Interviewer: The target is a DUF371 domain-containing protein from Nitrososphaerota: MVQDEVIFYGHPNVQSLHGKTVEITKDEHLTLRGDCIIGVRASKACADLDETLKRRLASNDSVVSIEIMVGSETFVINGRGDERISLQNPHDIVIRKTNFVCPRTLSVRCDKASSDVPRKIVKMLQDKDAKGIFRITIE

The starting nanobody, numbered sequentially: EVQLVESGGGLVQPGRSLTLSCAASGSNFKYDTMGWYRQAPGKQRELVAAILTKATLYADSVKGRFTISRDNAKNSIYLQMNSLRPEDTALYYCARRRVLPNRKIYWGQGTQVTVSS

The predicted pose of the binder on its target:
């Protein structure tokens, strides 16, 4: 079992309305066009993740669990690794319901996207001081 | 089987400190999210503090006064409660959320904290 965790913060423009992706970013800016972004000022991007976790994600057989925690609320997304996953992007982390892979892609074939995040959590994340935790677990 | 045993509750005067402990059984403790919840009479149970590997979350009402920590070698978590107030009076529960196999949440029996003159 391998884990890593990323701290992120809310932003007034968090919408969490995208049907296929969830994103967190090290950037502190977010416009309303960023409808998949749930958090900003992330403590890590893809490039910063644990090296053992990166190797495990580069496998089609890897089973990925992603926990998003804000206050007392927890939301879980299940997905898979992919042999094409590189985790080279230094700014962002993206998970996808599809099988599309780019340097920002952490996980593919996920069962949830940003539109599935409970609106209670989304409202909490519209506060710029709200702290969230994005935890990645691979069996 | 997962079991959680809280200890350290009691009666204390306002402004004083108290440390709660929770010992957990079962495997994979270091991967689980641990937390402290509390329930005052007539109120719903509320999160006080949670801890993942290193990241922590606190209720606004306790930020700066309470500190959660974990010791994976002892399968234990702690809650240091400083500057206690009468409104902190509650039954305090340890909680463990397993990542595997089923992400079930396990609860302890609770330890009473009473802050009163």
């Amino acid at each position: 079992m391998v884990q890593d965790e990323v701290i992120f913060y809310g932003h007034p423009n968090v919408q969490s309305l995208h049907g296929k992706t969830v994103e967190i970013t090290k950037d502190e800016h977010l416009t309303l066009r960023g409808d998949c972004i749930i958090g900003v000022r992330a403590s890590k991007a893809c490039a910063d993740l644990d090296e053992t976790l990166k190797r495990r994600l580069a496998s089609n057989d890897s089973v990925v669990s992603i926990e998003i925690m804000v206050g007392s609320e927890t939301f879980v997304i299940n997905g898979r690794g992919d042999e094409r996953i590189s985790l080279q992007n230094p700014h962002d982390i993206v998970i996808r319901k599809t099988n599309f892979v780019c340097p920002r892609t952490l996980s593919v074939r996920c069962d949830k996207a940003s539109s599935d995040v409970p609106r209670k959590i989304v409202k909490m994340l519209q506060d710029k001081d709200a702290k969230g935790i994005f935890r990645i677990t691979i069996e | 089987e997962v079991q959680l045993v809280e200890s350290g509750g009691g009666l204390v005067q306002p402004g004083r400190s108290l440390t709660l402990s929770c010992a957990a059984s079962g495997s994979n403790f270091k991967y689980d999210t641990m937390g402290w919840y509390r329930q005052a009479p007539g109120k719903q149970r509320e999160l006080v503090a949670a801890i993942l590997t290193k990241a922590t979350l606190y209720a606004d009402s306790v930020k700066g006064r309470f500190t959660i920590s974990r010791d994976n070698a002892k399968n234990s978590i702690y809650l240091q409660m400083n500057s206690l107030r009468p409104e902190d009076t509650a039954l305090y529960y340890c909680a463990r959320r397993r990542v595997l196999p089923n992400r079930k949440i396990y609860w302890g029996q609770g330890t009473q904290v009473t802050v009163s003159s």

Designer: Every structure and every effect on binding here is computed, not measured.

Interviewer: Say we put L57→I and P101→R into the binder. Predicted gain, loss, or no real change?

Designer: A gain, making this the incumbent. In CDR2, I57 keeps leucine's contacts with the target's M69 and I133 but trades K131 for G71. In CDR3, neither proline nor arginine at 101 holds a steady contact. The binder's T53, V99 and L100 also gain packing, and neither mutation can be credited alone.

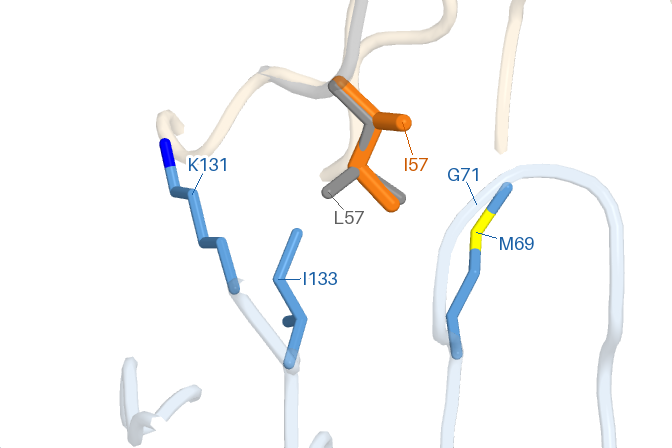
L57→I, with the old side chain gray, the new one orange, and target residues M69, G71, K131 and I133 blue. Only one of the repeated predictions is pictured each time, with dashes for its possible hydrogen bonds; the description keeps to bonds found in a majority of the models.

Interviewer: How does L52→Q with T56→E stack up against the incumbent?

Designer: Far behind, in the prediction. L52 lies against the target's M69, I133 and R135, while T56 hydrogen-bonds through its backbone to target K131. The variant cannot be placed reliably, so I can only infer that polar glutamine may suit that greasy patch poorly.

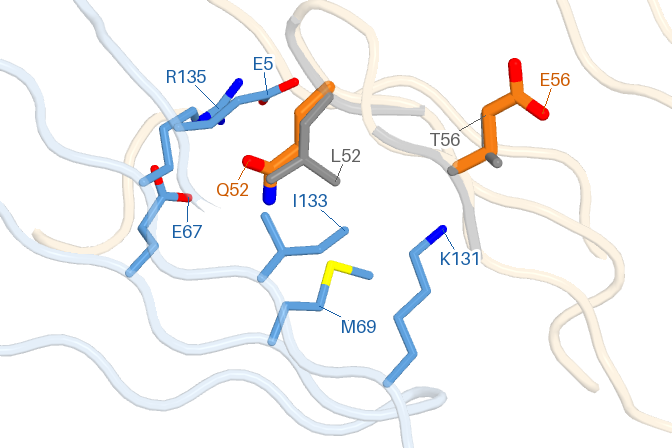
L52→Q and T56→E laid onto the earlier pose, near target M69, K131, I133 and R135.

Interviewer: Is L100→H an improvement or a regression?

Designer: A predicted regression. This CDR3 leucine touches the target's M1, S65, T137 and E139. Histidine adds a hydrogen bond to E139 but gives up M1 and S65, and the binder's T53 stops packing against target E5. The new bond apparently does not repay the lost packing.

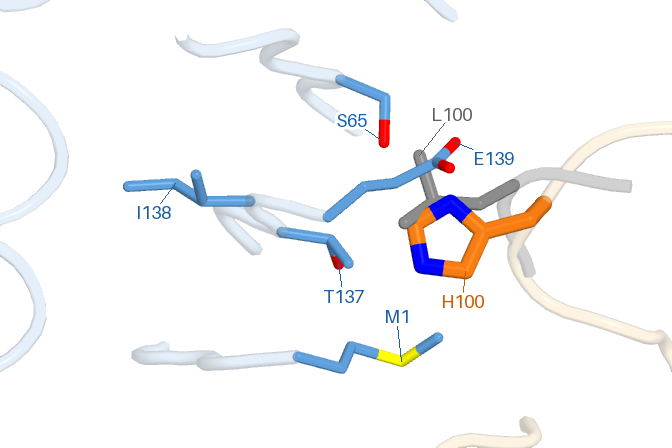
L100→H with target M1, S65, T137 and E139.

Interviewer: If the binder carried D32→Y and T33→N, would binding get stronger?

Designer: No, it is predicted to weaken greatly. In CDR1, D32 only grazes the target's R135, while T33 hydrogen-bonds to it. No trustworthy arrangement emerges for the variant. Larger side chains might crowd that arginine, but either mutation could be responsible.

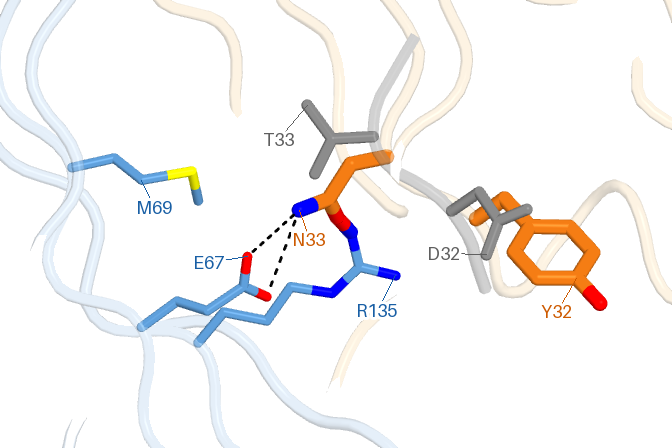
D32→Y and T33→N with target E67, M69 and R135.

Interviewer: Up, down, or flat: predicted binding after Y31→L and T53→H?

Designer: Sharply down. Y31 rests on the target's M1 and Q3, hydrogen-bonds to M1's backbone, and uses its own backbone to bond with Q3 and R135. T53 packs and hydrogen-bonds with target E5. The variant's position is uncertain; losing the aromatic ring at 31 or fitting one at 53 could be the cost.

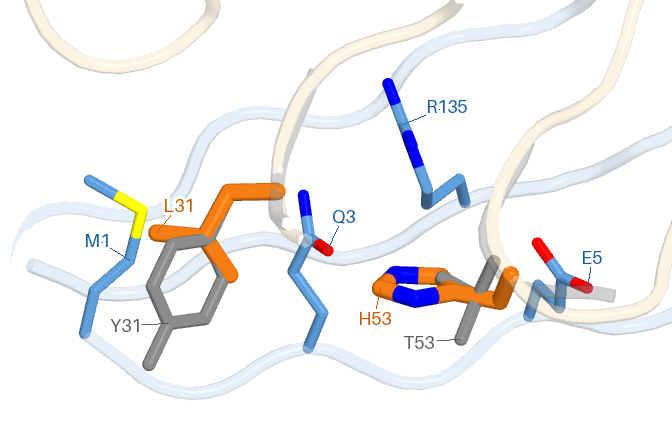
Y31→L and T53→H laid onto the earlier pose, with target M1, Q3, E5 and R135.

Interviewer: Is I57→E deleterious to binding?

Designer: Yes, severely, by the prediction. Isoleucine sits against the target's M69, G71 and I133. The glutamate design finds no convincing fit, plausibly because burying a carboxylate among nonpolar groups strips away its water without supplying a partner charge.

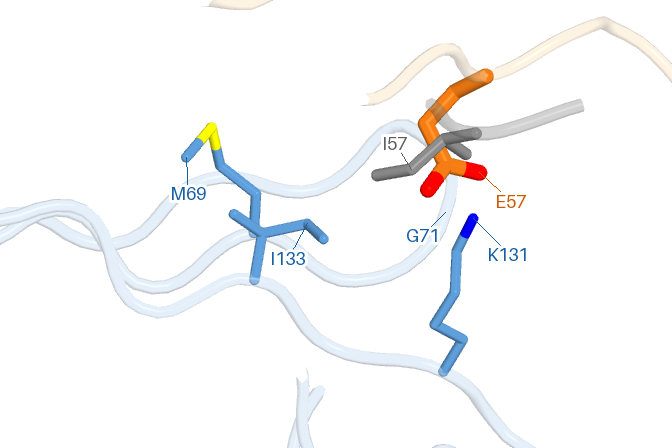
I57→E with target M69, G71, K131 and I133.

Interviewer: Say we introduce T53→I. Gain, loss, or no real change?

Designer: A predicted gain, and the new incumbent. Threonine's side-chain hydrogen bond to the target's E5 goes, but the backbone bond stays, and packing spreads from E5 to Q3 and D4. Even polar residues offer carbon surfaces, and covering more of this strand seems worth more than the hydroxyl.

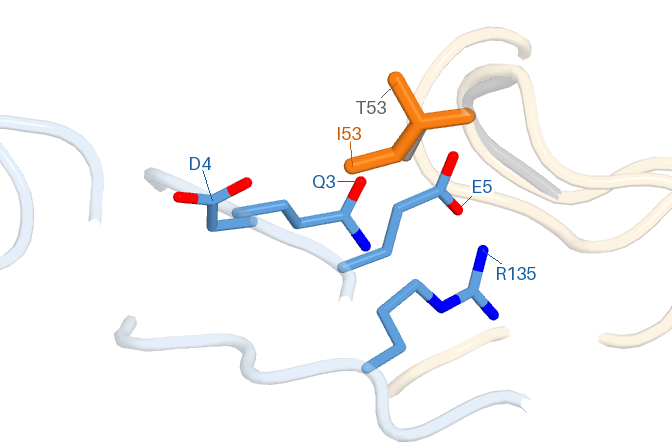
T53→I with target Q3, D4, E5 and R135.

Interviewer: How does V99→I compare with the incumbent on modelled binding?

Designer: Roughly level, so valine stays. V99 touches the target's M1 and T137, whereas isoleucine touches only M1. The binder's L100 also loses T137, while its R103 picks up target E67. The extra carbon brings no evident net benefit.

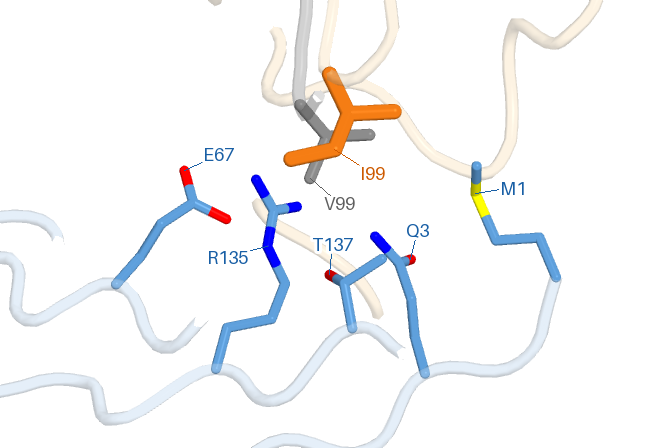
V99→I with target M1, Q3, E67, R135 and T137.

Interviewer: For predicted binding, is L52→Y an improvement or a regression?

Designer: A large regression. Leucine fits against the target's M69, I133 and R135, and with tyrosine the complex has no dependable geometry. My inference is that this spot has too little room for a rigid ring tipped with a hydroxyl.

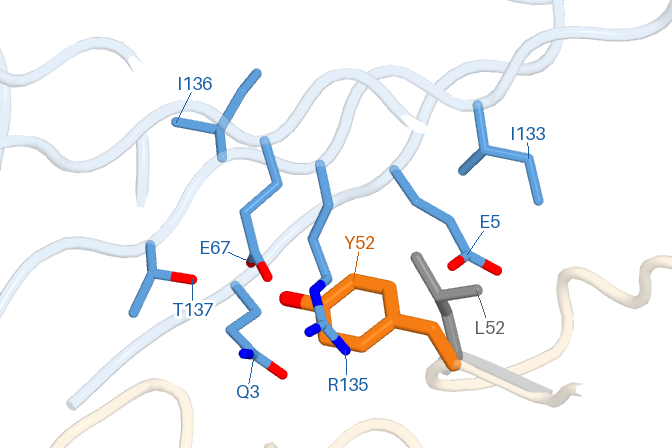
L52→Y laid onto the earlier pose, near target E5, E67, I133 and R135.

Interviewer: With Y31→F and L52→V, would binding get stronger?

Designer: Yes, it is predicted to, and both join the incumbent. F31 keeps tyrosine's packing against the target's M1 and Q3 and its backbone bonds to Q3 and R135. V52 still meets target M69, I133 and R135. Elsewhere, binder I57 loses target M69, and binder V99 loses target T137. The contacts don't explain the gain, though they suggest the hydroxyl and leucine's extra length are dispensable.

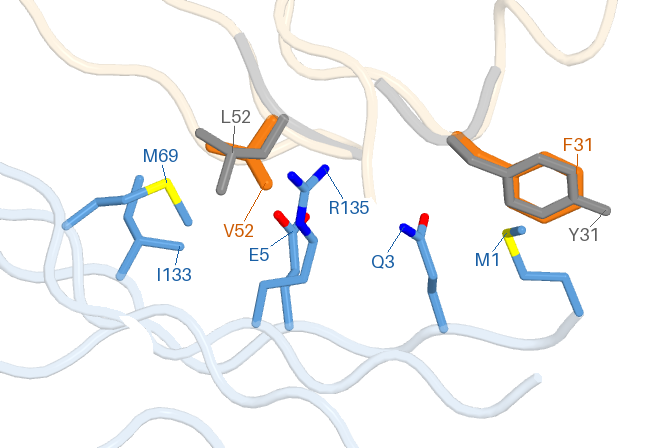
Y31→F and L52→V with target M1, Q3, M69, I133 and R135.

Interviewer: Up, down, or flat after I53→V and V99→P?

Designer: Computed binding is down. V53 holds on to the target's E5 but lacks isoleucine's reach to Q3, D4 and R135. P99 keeps target M1 and adds T137 and a backbone hydrogen bond to S65. Lost coverage at 53 may outweigh those additions, though proline could also strain CDR3.

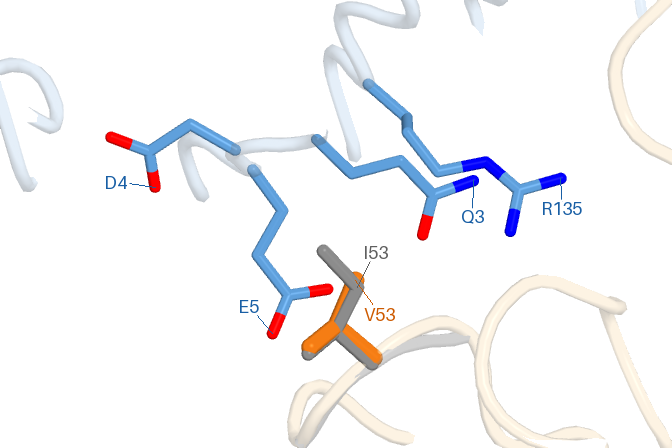
I53→V with target Q3, D4, E5 and R135.

Interviewer: Is V99→K with R103→A deleterious?

Designer: Yes, as modelled. K99 leaves the target's M1 for T137, a hydrogen bond to S65 and a salt bridge with E67. Alanine forfeits R103's bond to target S65 and its contact with V76. The binder also loses F31's backbone bond to target Q3, L100's contact with target T137, and a salt bridge that R101 now makes with target E139. Together, those losses seem to outweigh lysine's additions.

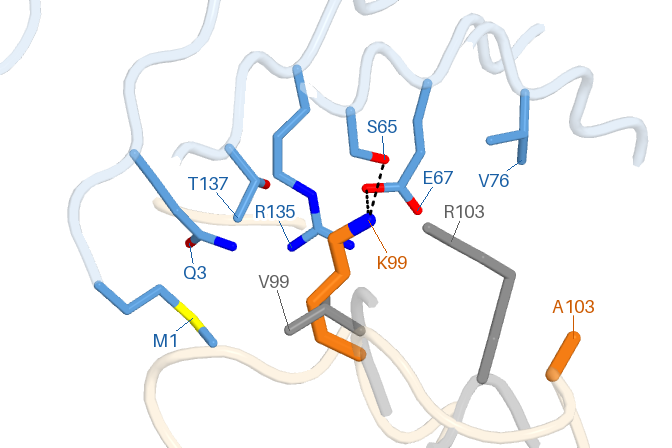
V99→K and R103→A with target M1, S65, E67, V76 and T137.

Interviewer: Suppose we make T33→D and R101→K. Gain, loss, or no real change?

Designer: A large predicted loss. Aspartate turns T33's hydrogen bond with the target's R135 into a salt bridge, but sits near the target's negative E67. Lysine drops R101's bridge to target E139. The binder's F31 also loses target Q3 and its backbone bond to R135. Repulsion may be displacing CDR1, although the mutations' effects can't be separated.

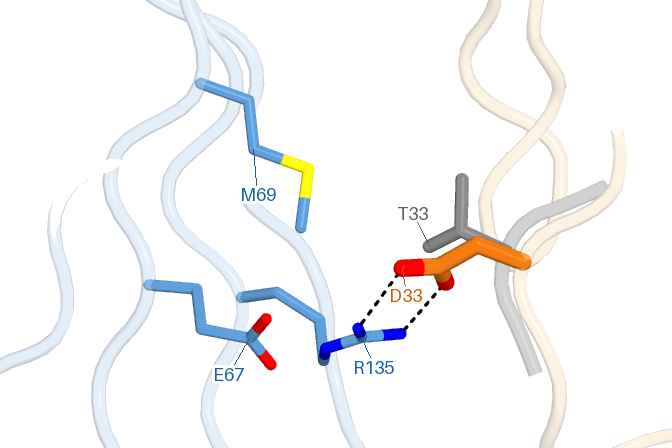
T33→D with target E67, M69 and R135.

Interviewer: How does K54→L with I57→L stack up against the incumbent?

Designer: About level in predicted binding, so neither is kept. Position 54 bonds to the target's E5 through its backbone, which leucine does too. L57 keeps target I133 and exchanges G71 for M69 and K131, while binder I53 loses target R135. Either hydrophobic isomer seems acceptable at 57.

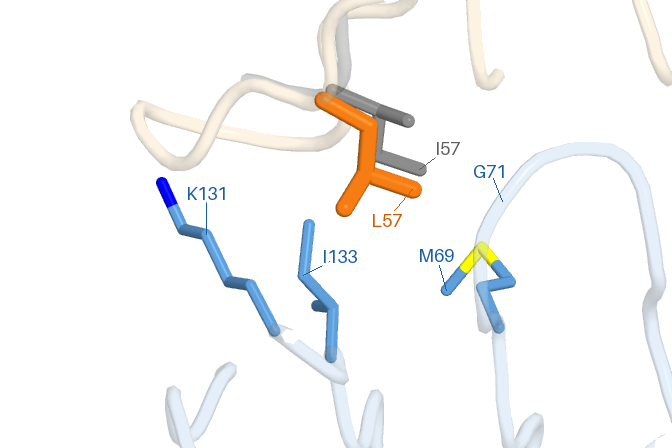
I57→L with target M69, G71, K131 and I133.

Interviewer: Is V52→F with I53→T an improvement or a regression?

Designer: A steep predicted regression. F52 touches the target's M69, I133 and R135, as valine does. T53 keeps the backbone bond but replaces isoleucine's packing with hydrogen bonds to target Q3, E5 and R135. Threonine has already trailed isoleucine here, and a ring at 52 may be too bulky, as tyrosine suggests, so both could contribute.

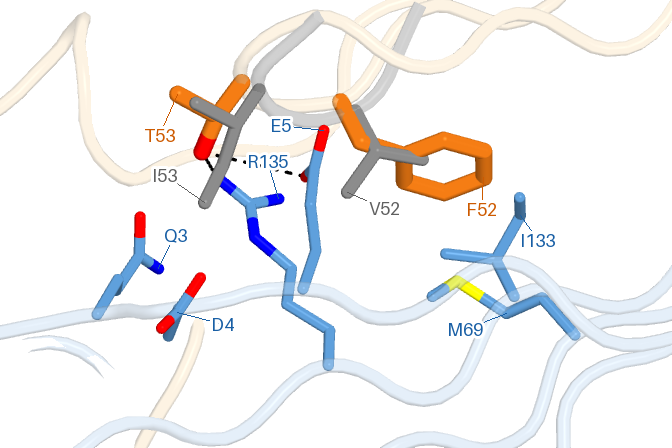
V52→F and I53→T with target Q3, E5, M69, I133 and R135.

Interviewer: Which design is best overall?

Designer: The one carrying Y31→F, L52→V, T53→I, L57→I and P101→R. Its predicted binding is far better than the starting design's, and its interface is modelled with confidence.

Its sequence: EVQLVESGGGLVQPGRSLTLSCAASGSNFKFDTMGWYRQAPGKQRELVAAIVIKATIYADSVKGRFTISRDNAKNSIYLQMNSLRPEDTALYYCARRRVLRNRKIYWGQGTQVTVSS

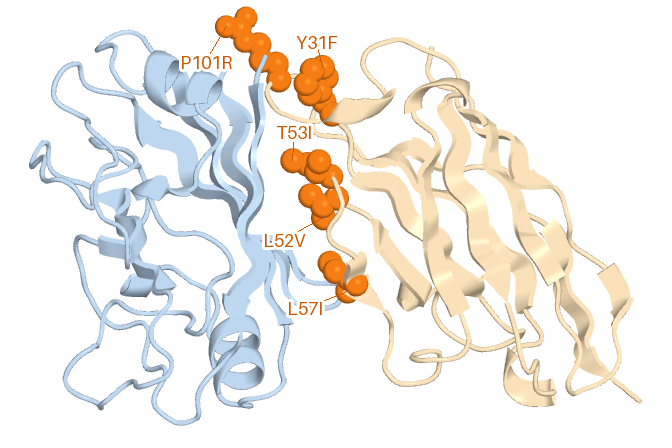
The final complex, with the target pale blue, the binder pale orange, and side chains that differ from the start as orange spheres.

Interviewer: What does this target want from a binder?

Designer: The predictions favor a hydrophobic CDR2 fitted to the target's strands. That means a compact aliphatic residue at 52 against target M69, I133 and R135, isoleucine at 53 along target Q3 to E5, and isoleucine or leucine at 57. The backbone of binder residues 53 to 56 supplies hydrogen bonds to target E5 and K131.

In CDR1, they favor an aromatic ring at 31 over target M1 and Q3, and small, neutral threonine at 33 beside target R135. In CDR3, they favor leucine at 100, with arginines at 101 and 103 reaching target E139 and S65 respectively. The preferences at 31, 33, 101 and 103 rest on paired mutations, so they are less certain.

They disfavor rings at 52, a negative charge at 57 and probably at 33, and giving up broad packing at 53 or 100 for extra hydrogen bonds.